User: The target is a DUF721 domain-containing protein from Candidatus Curtissbacteria, possibly just one domain of it. How does the starting design, a 79-residue minibinder, sit on it?

Target: MFTRIGSILKTTPGGRRNSGSFLALQVRQAAKGILDKILNDYPEDFAKKVKVKTFKGGVLTVVAPQLMSAELHMRSSGLKKDINKVLGNKLVNGIRFKSS

Starting design: SEIERMIRRIKRRLARTLRMVEKIGEKRLIMMGARVLSEFHDIKDEFKRKGVSKRKVERLARKLRRLERAARRARKAMS

The predicted pose of the binder on its target:
């Protein structure tokens, strides 16, 4: 069982729905951390427009300007790998980029 | 250093050019811009880790200039 963070943090009363919401927050926070490292080297007025939106059904949604969406999409396999490595589990199955 | 100054200059020109490309919205230019941006990020990362050759930075600068010219032509064609 490799859901180390999720398993420990699931002990709240309120059942599976609360665990799912907490998991989505953990995934979005890990994604934000990975993206911030990459975006630190990008032009600031573009970097600041990249937002981690939702995580649902194994799919992470990121909103960004059209050009940033295209660039990040080209590196989405690496992003997915890095995010899952931080989480210690393969929780992210796909990343969807939407233009803002 | 000379290379660091070159990278800073490229970053400034890149930001200006990418704003123009985003405003134009033409798919070919968007993809060109994404590739140049990706290479810029890779060059910055390489510079931080171990340094980067002047030749590699100059190659990026040439790609950026080509993108700038293409964007200017597209913008002129729109007016």
């Amino acid at each position: 069982m490799f859901t180390r963070i999720g398993s420990i943090l699931k002990t709240t009363p309120g059942g599976r729905r609360n665990s799912g919401s907490f998991l989505a927050l953990q995934v979005r926070q890990a994604a934000k951390g990975i993206l911030d490292k990459i975006l630190n080297d990008y032009p600031e007025d573009f970097a600041k427009k990249v937002k981690v939106k939702t995580f649902k059904g194994g799919v992470l949604t990121v909103v960004a300007p059209q050009l940033m969406s295209a660039e990040l999409h080209m590196r989405s396999s690496g992003l997915k790998k890095d995010i899952n490595k931080v989480l210690g589990n393969k929780l992210v199955n796909g990343i969807r980029f939407k233009s803002s | 250093s000379e290379i660091e100054r070159m990278i800073r200059r490229i970053k400034r020109r890149l930001a200006r050019t990418l704003r123009m490309v985003e405003k134009i919205g033409e798919k070919r230019l968007i993809m060109m811009g994404a590739r140049v941006l990706s290479e810029f990020h890779d060059i910055k990362d390489e510079f931080k880790r171990k340094g980067v050759s002047k030749r590699k930075v100059e190659r990026l600068a040439r790609k950026l200039r080509r993108l700038e010219r293409a964007a200017r032509r597209a913008r002129k064609a729109m007016s």

Expert: All structures and binding effects described here are computed predictions, not measurements. On the binder's first helix, Ala15, Leu18, Arg19, Val21 and Glu22 cover a patch around target Pro43, Asp45, Phe46 and Leu67. The second helix runs from Ile30, beside target Gln66 and Leu67, past target Glu71 and Arg75, to salt bridges with target Asp41. Each mutant is compared with the working design, the best so far.

User: What does Val21Ala/Phe40Ile do to the binder?

Expert: Val21, on the first helix, rests against target Leu67, while Phe40, on the second, grazes target Asp41. The mutant scores far below the starting design, which stays. Ala21 hardly reaches target Leu67, and Ile40 has no lasting contact. Thinner hydrophobic packing may outweigh new hydrogen bonds elsewhere to target Asp41, but neither swap can be blamed alone.

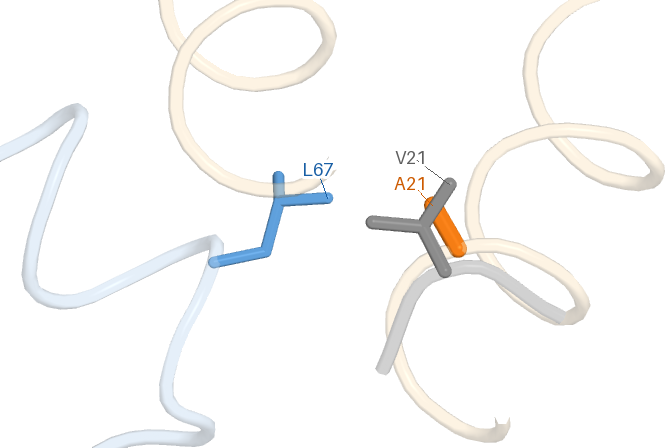
Val21Ala is shown beside target Leu67, with the old side chain gray, the new one orange and the target blue. Dashes in these pictures mark polar contacts in a single prediction; the text follows the consensus of the predictions, so the two can differ.

User: What about Glu22Leu?

Expert: Glu22 lies against target Phe46, Pro65 and Gln66, and hydrogen-bonds to the backbone of Gln66 and Leu67. By the model, this mutant is much less likely to bind, and it is dropped. Leucine touches target Phe46 and Leu67, but its side chain cannot hydrogen-bond, so it probably leaves that backbone without a polar partner.

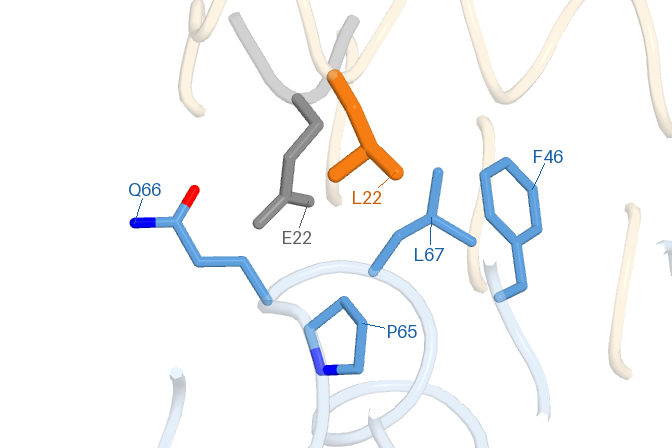
Glu22Leu is shown with target Phe46, Pro65, Gln66 and Leu67.

User: And Leu18Met?

Expert: Leu18 sits on the first helix against target Phe46 and Leu67. The mutant scores above the starting design and becomes the working design. Methionine keeps both contacts and adds target Pro43. Its longer, flexible side chain seems to follow this nonpolar surface better than branched leucine does.

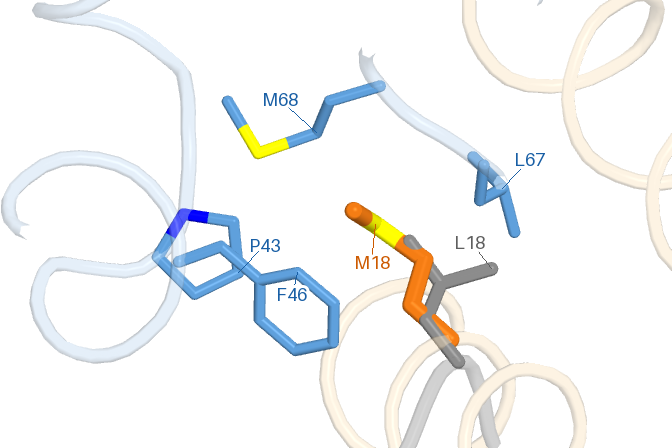
Leu18Met is shown with target Pro43, Phe46, Leu67 and Met68.

User: How does Phe40Tyr fare?

Expert: Phe40 only brushes target Asp41. The mutant scores about level with the working design, so phenylalanine stays. Tyrosine makes the same glancing contact, and its added hydroxyl apparently finds nothing useful to do.

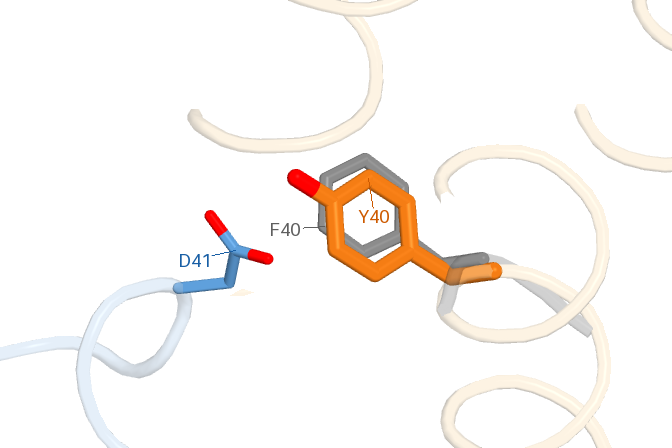
Phe40Tyr appears beside target Asp41.

User: What happens with Glu22Ser?

Expert: Glu22 still bonds to the target backbone at Gln66 and Leu67 and touches Phe46 and Pro65. The model makes this mutant less likely to bind, so the working design is unchanged. Serine retains only target Phe46. Although polar, it is probably too short to reach the backbone as glutamate does.

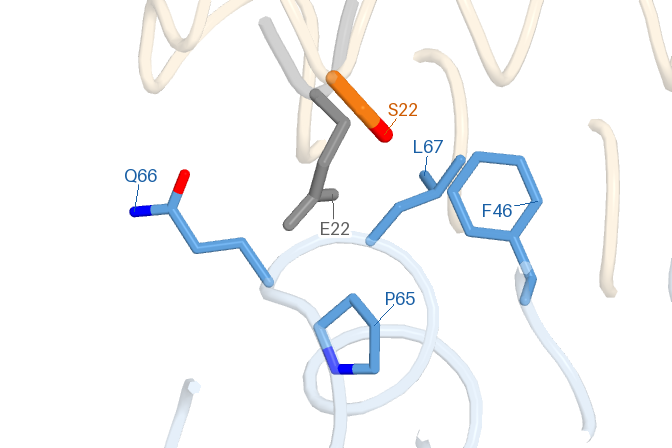
Glu22Ser appears with target Phe46, Pro65, Gln66 and Leu67.

User: And Glu22Phe?

Expert: This replaces the same glutamate, with its hydrogen bonds to the target backbone. The mutant scores far below the working design and is set aside. The ring meets target Phe46 and Pro65, but the hydrogen bonds are gone. Binder Met18 also loses target Phe46, and binder Val21 loses target Leu67, suggesting that the bulky ring disturbs its neighbours.

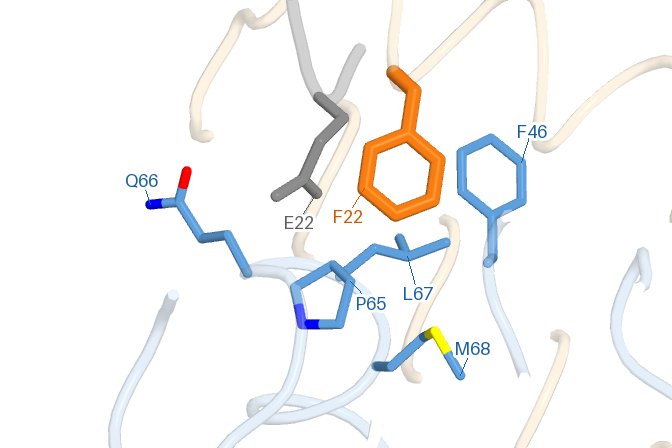
Glu22Phe is shown with target Phe46 and Pro65 through Met68.

User: What does Arg19Tyr/Glu22Ser do?

Expert: Arg19, on the first helix, forms a salt bridge with target Asp45 and leans on Phe46, while binder Glu22 holds the target backbone at Gln66 and Leu67. The pair is more likely to bind, by the model, and both swaps join Met18 in the working design.

Tyr19 lies against target Pro43, Asp45 and Phe46 and hydrogen-bonds to Asp45. Ser22 touches only target Phe46. Since Glu22Ser alone scores below the same parent, the gain points to tyrosine, whose ring can cover nonpolar surface while the residue keeps a polar link to the aspartate.

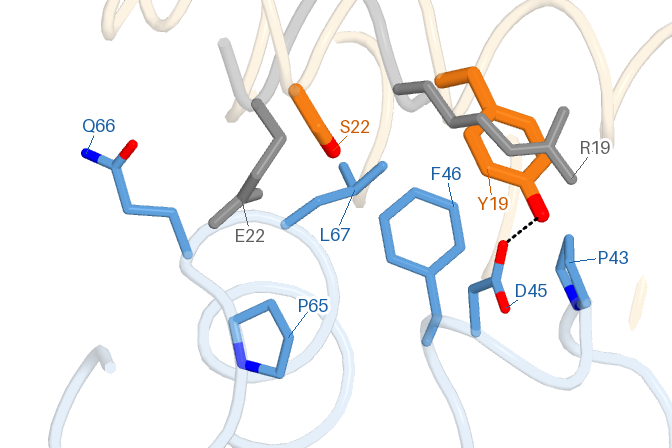
Arg19Tyr/Glu22Ser is shown with target Pro43, Asp45, Phe46 and Pro65 through Leu67.

User: What about Lys11Ile?

Expert: In the working design, Lys11 on the first helix makes a salt bridge with target Asp41. Predicted binding is about the same, and lysine stays. Isoleucine still touches that aspartate without pairing with its charge, so this salt bridge appears dispensable, or small shifts elsewhere make up for it.

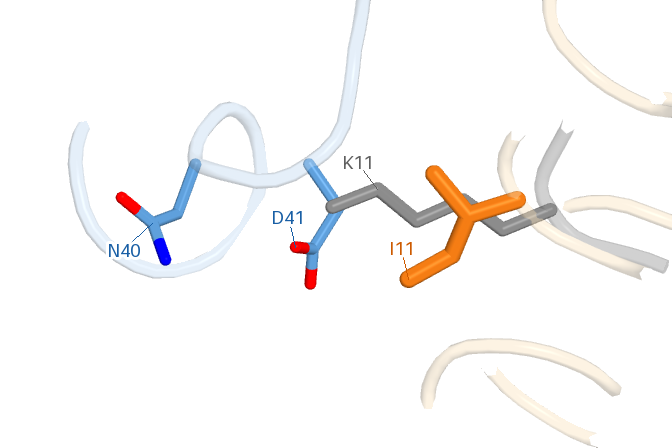
Lys11Ile appears beside target Asn40 and Asp41.

User: And Met18Ser?

Expert: Met18 now nestles among target Tyr42, Pro43, Phe46 and Leu67. The mutant falls far below the working design, which keeps methionine. Serine scarcely reaches target Phe46 and Leu67, and binder Tyr19 loses its hold on target Pro43 and Asp45. A small polar residue likely leaves this hydrophobic patch unfilled and the adjacent tyrosine unsupported.

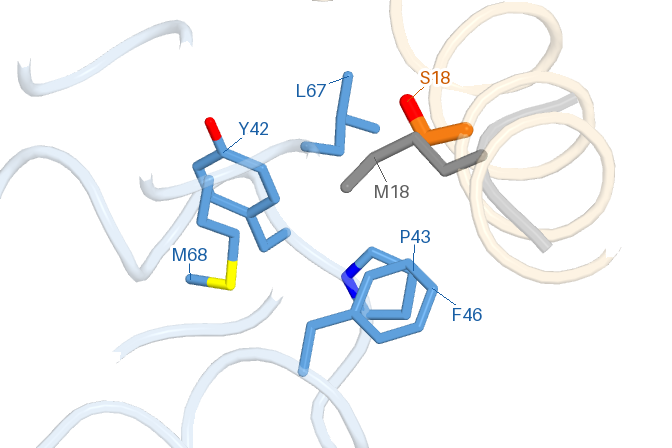
Met18Ser is shown among target Tyr42, Pro43, Phe46, Leu67 and Met68.

User: How does Ala15Gln fare?

Expert: Ala15, on the first helix, has only a faint contact with target Pro43 at this stage. The model rates the mutant more likely to bind, and it becomes the working design. Glutamine rests on target Pro43 and hydrogen-bonds to the backbone of Asp41, probably spanning a gap that alanine cannot. Elsewhere, binder Val21 regains target Leu67, and binder His41 gains a hydrogen bond to target Asp41 while losing target Tyr42.

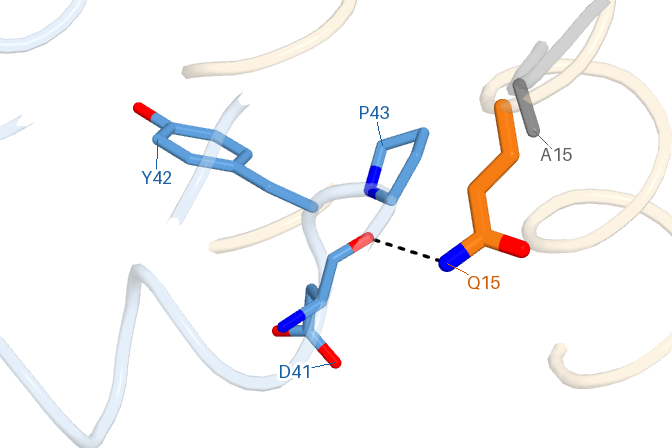
Ala15Gln appears with target Asp41, Tyr42 and Pro43.

User: What happens with Ser22Leu?

Expert: Ser22 touches just target Phe46. The mutant scores below the working design, so serine stays. Leucine reaches target Phe46, Leu67 and Met68, yet the wider contact does not help. As with the earlier leucine and phenylalanine, a bulky nonpolar group here may shield the target's polar backbone from water without offering it a hydrogen bond.

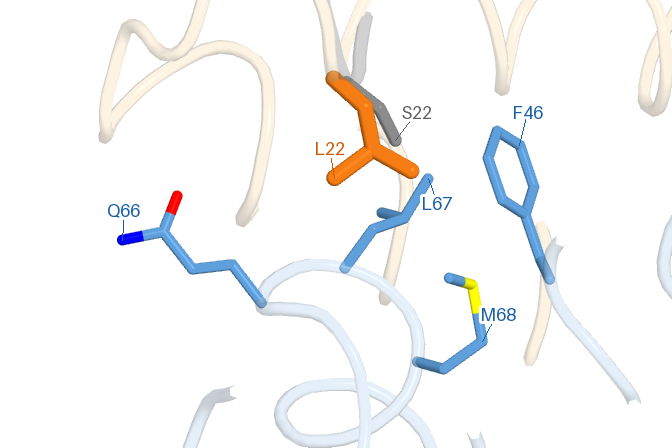
Ser22Leu is shown with target Phe46, Gln66, Leu67 and Met68.

User: And Ile30Gln?

Expert: Ile30, on the second helix, presses against target Gln66 and Leu67. This mutant is less likely to bind, by the model, and is not kept. Glutamine retains target Gln66 and trades the packing against Leu67 for a hydrogen bond to its backbone. That bond apparently does not repay the lost hydrophobic contact.

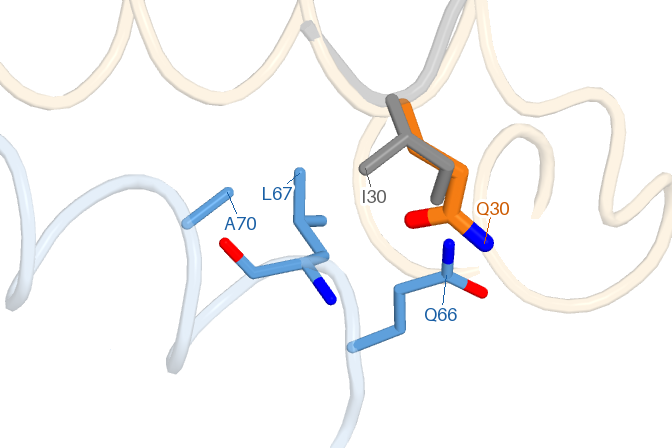
Ile30Gln appears with target Gln66, Leu67 and Ala70.

User: What about Met31Trp?

Expert: Met31, on the second helix, skims target Ala70 and Met74. The mutant roughly ties with the working design, so methionine remains. Tryptophan makes fuller contact with target Met74, but perhaps too near the edge of the interface to matter.

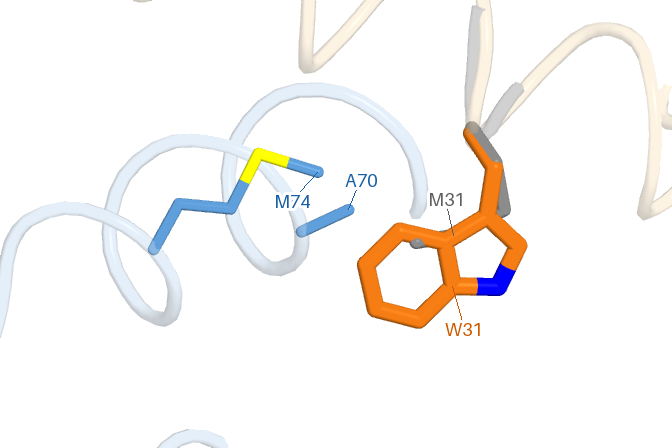
Met31Trp is shown beside target Ala70 and Met74.

User: What does Arg72Lys do?

Expert: Arg72 is on the binder's third helix and has no stable contact with the target. The prediction hardly moves, and arginine stays. Lysine makes no stable contact either, as expected for a like-charged swap away from the interface.

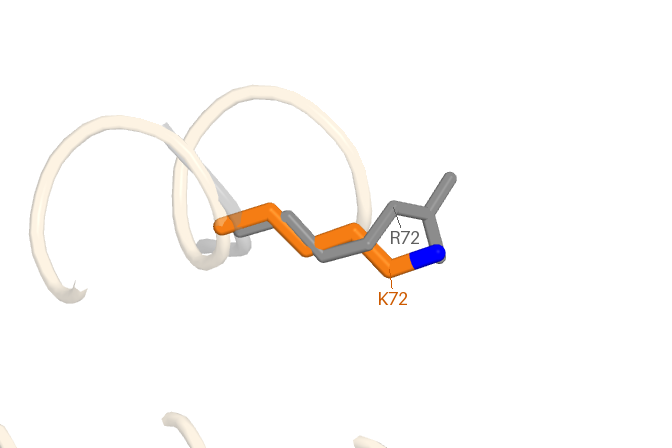
Arg72Lys is shown with no target residue near enough to draw.

User: How does Leu37Phe/Ser38Met fare?

Expert: Both are on the second helix. Leu37 lies against target Leu67 and Glu71. Ser38 makes backbone hydrogen bonds with target Glu71 and Arg75, and its side chain also bonds to that arginine. The mutant scores below the working design, and neither swap is kept.

Phe37 touches target Tyr42 and Leu67. Met38 touches target Glu71 and Met74, retaining only the backbone bond to Arg75. The binder's own Asp45 also loses its salt bridge to target Arg75. The larger side chains may disrupt this polar network, though their separate effects are unknown.

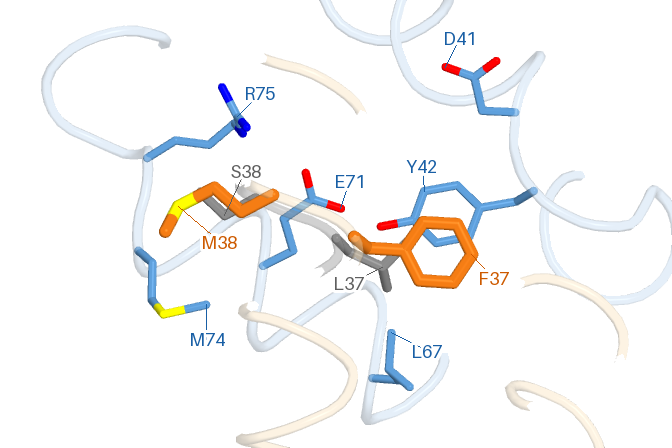
Leu37Phe/Ser38Met appears with target Asp41, Tyr42, Leu67, Glu71, Met74 and Arg75.

User: And Arg35Lys?

Expert: Arg35, on the second helix, rests on target Met74. By the model, the mutant is about as likely to bind as the working design, which keeps arginine. Lysine makes the same contact, presumably because either long side chain can lie along the methionine.

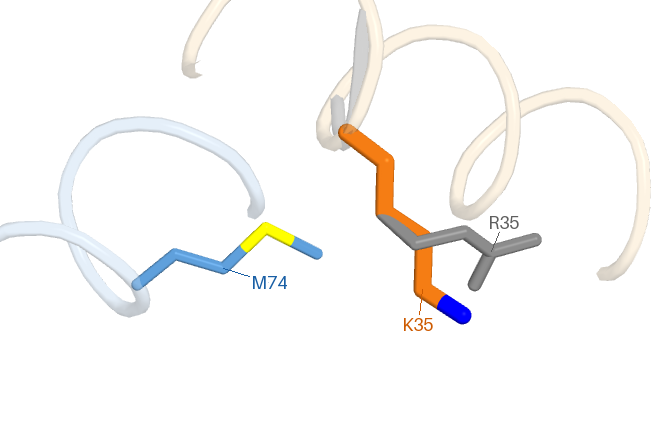
Arg35Lys is shown beside target Met74.

User: Which design comes out best overall?

Expert: The one carrying Ala15Gln/Leu18Met/Arg19Tyr/Glu22Ser scores far above the starting design, and its interface is predicted with confidence.

Final design: SEIERMIRRIKRRLQRTMYMVSKIGEKRLIMMGARVLSEFHDIKDEFKRKGVSKRKVERLARKLRRLERAARRARKAMS

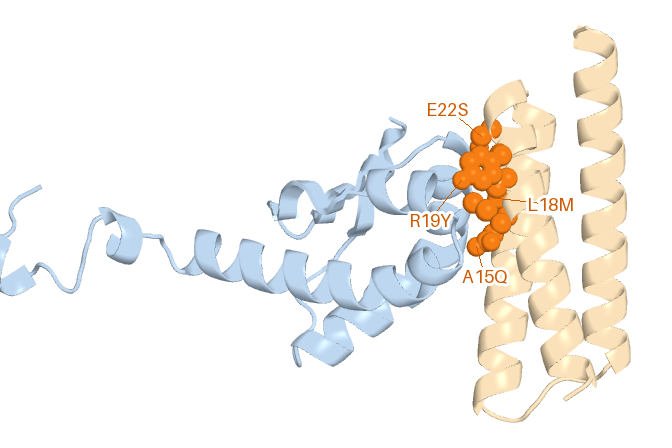
The final complex shows the target in pale blue, the binder in pale orange and the changed side chains as orange spheres.

User: What does this target want from a binder?

Expert: On the first helix, the predictions favor close coverage of target Pro43, Phe46 and Leu67. That means a long, flexible hydrophobic residue at binder position 18, flanked by residues that both pack and hydrogen-bond: Gln15 to the backbone of target Asp41, and Tyr19 to target Asp45. Position 22 prefers a polar side chain. Glutamate scores above serine when compared directly, and how it would fare alongside Tyr19 is unknown.

On the second helix, they favor hydrophobic Ile30 against target Leu67, and keeping Leu37 and Ser38 beside the polar contacts with target Glu71 and Arg75. Binder positions 11, 31, 35, 40 and 72 tolerate the single swaps tried, without gain. The predictions argue against a small polar residue at 18, bulky nonpolar ones at 22 and glutamine at 30, and against Val21Ala/Phe40Ile and Leu37Phe/Ser38Met as pairs.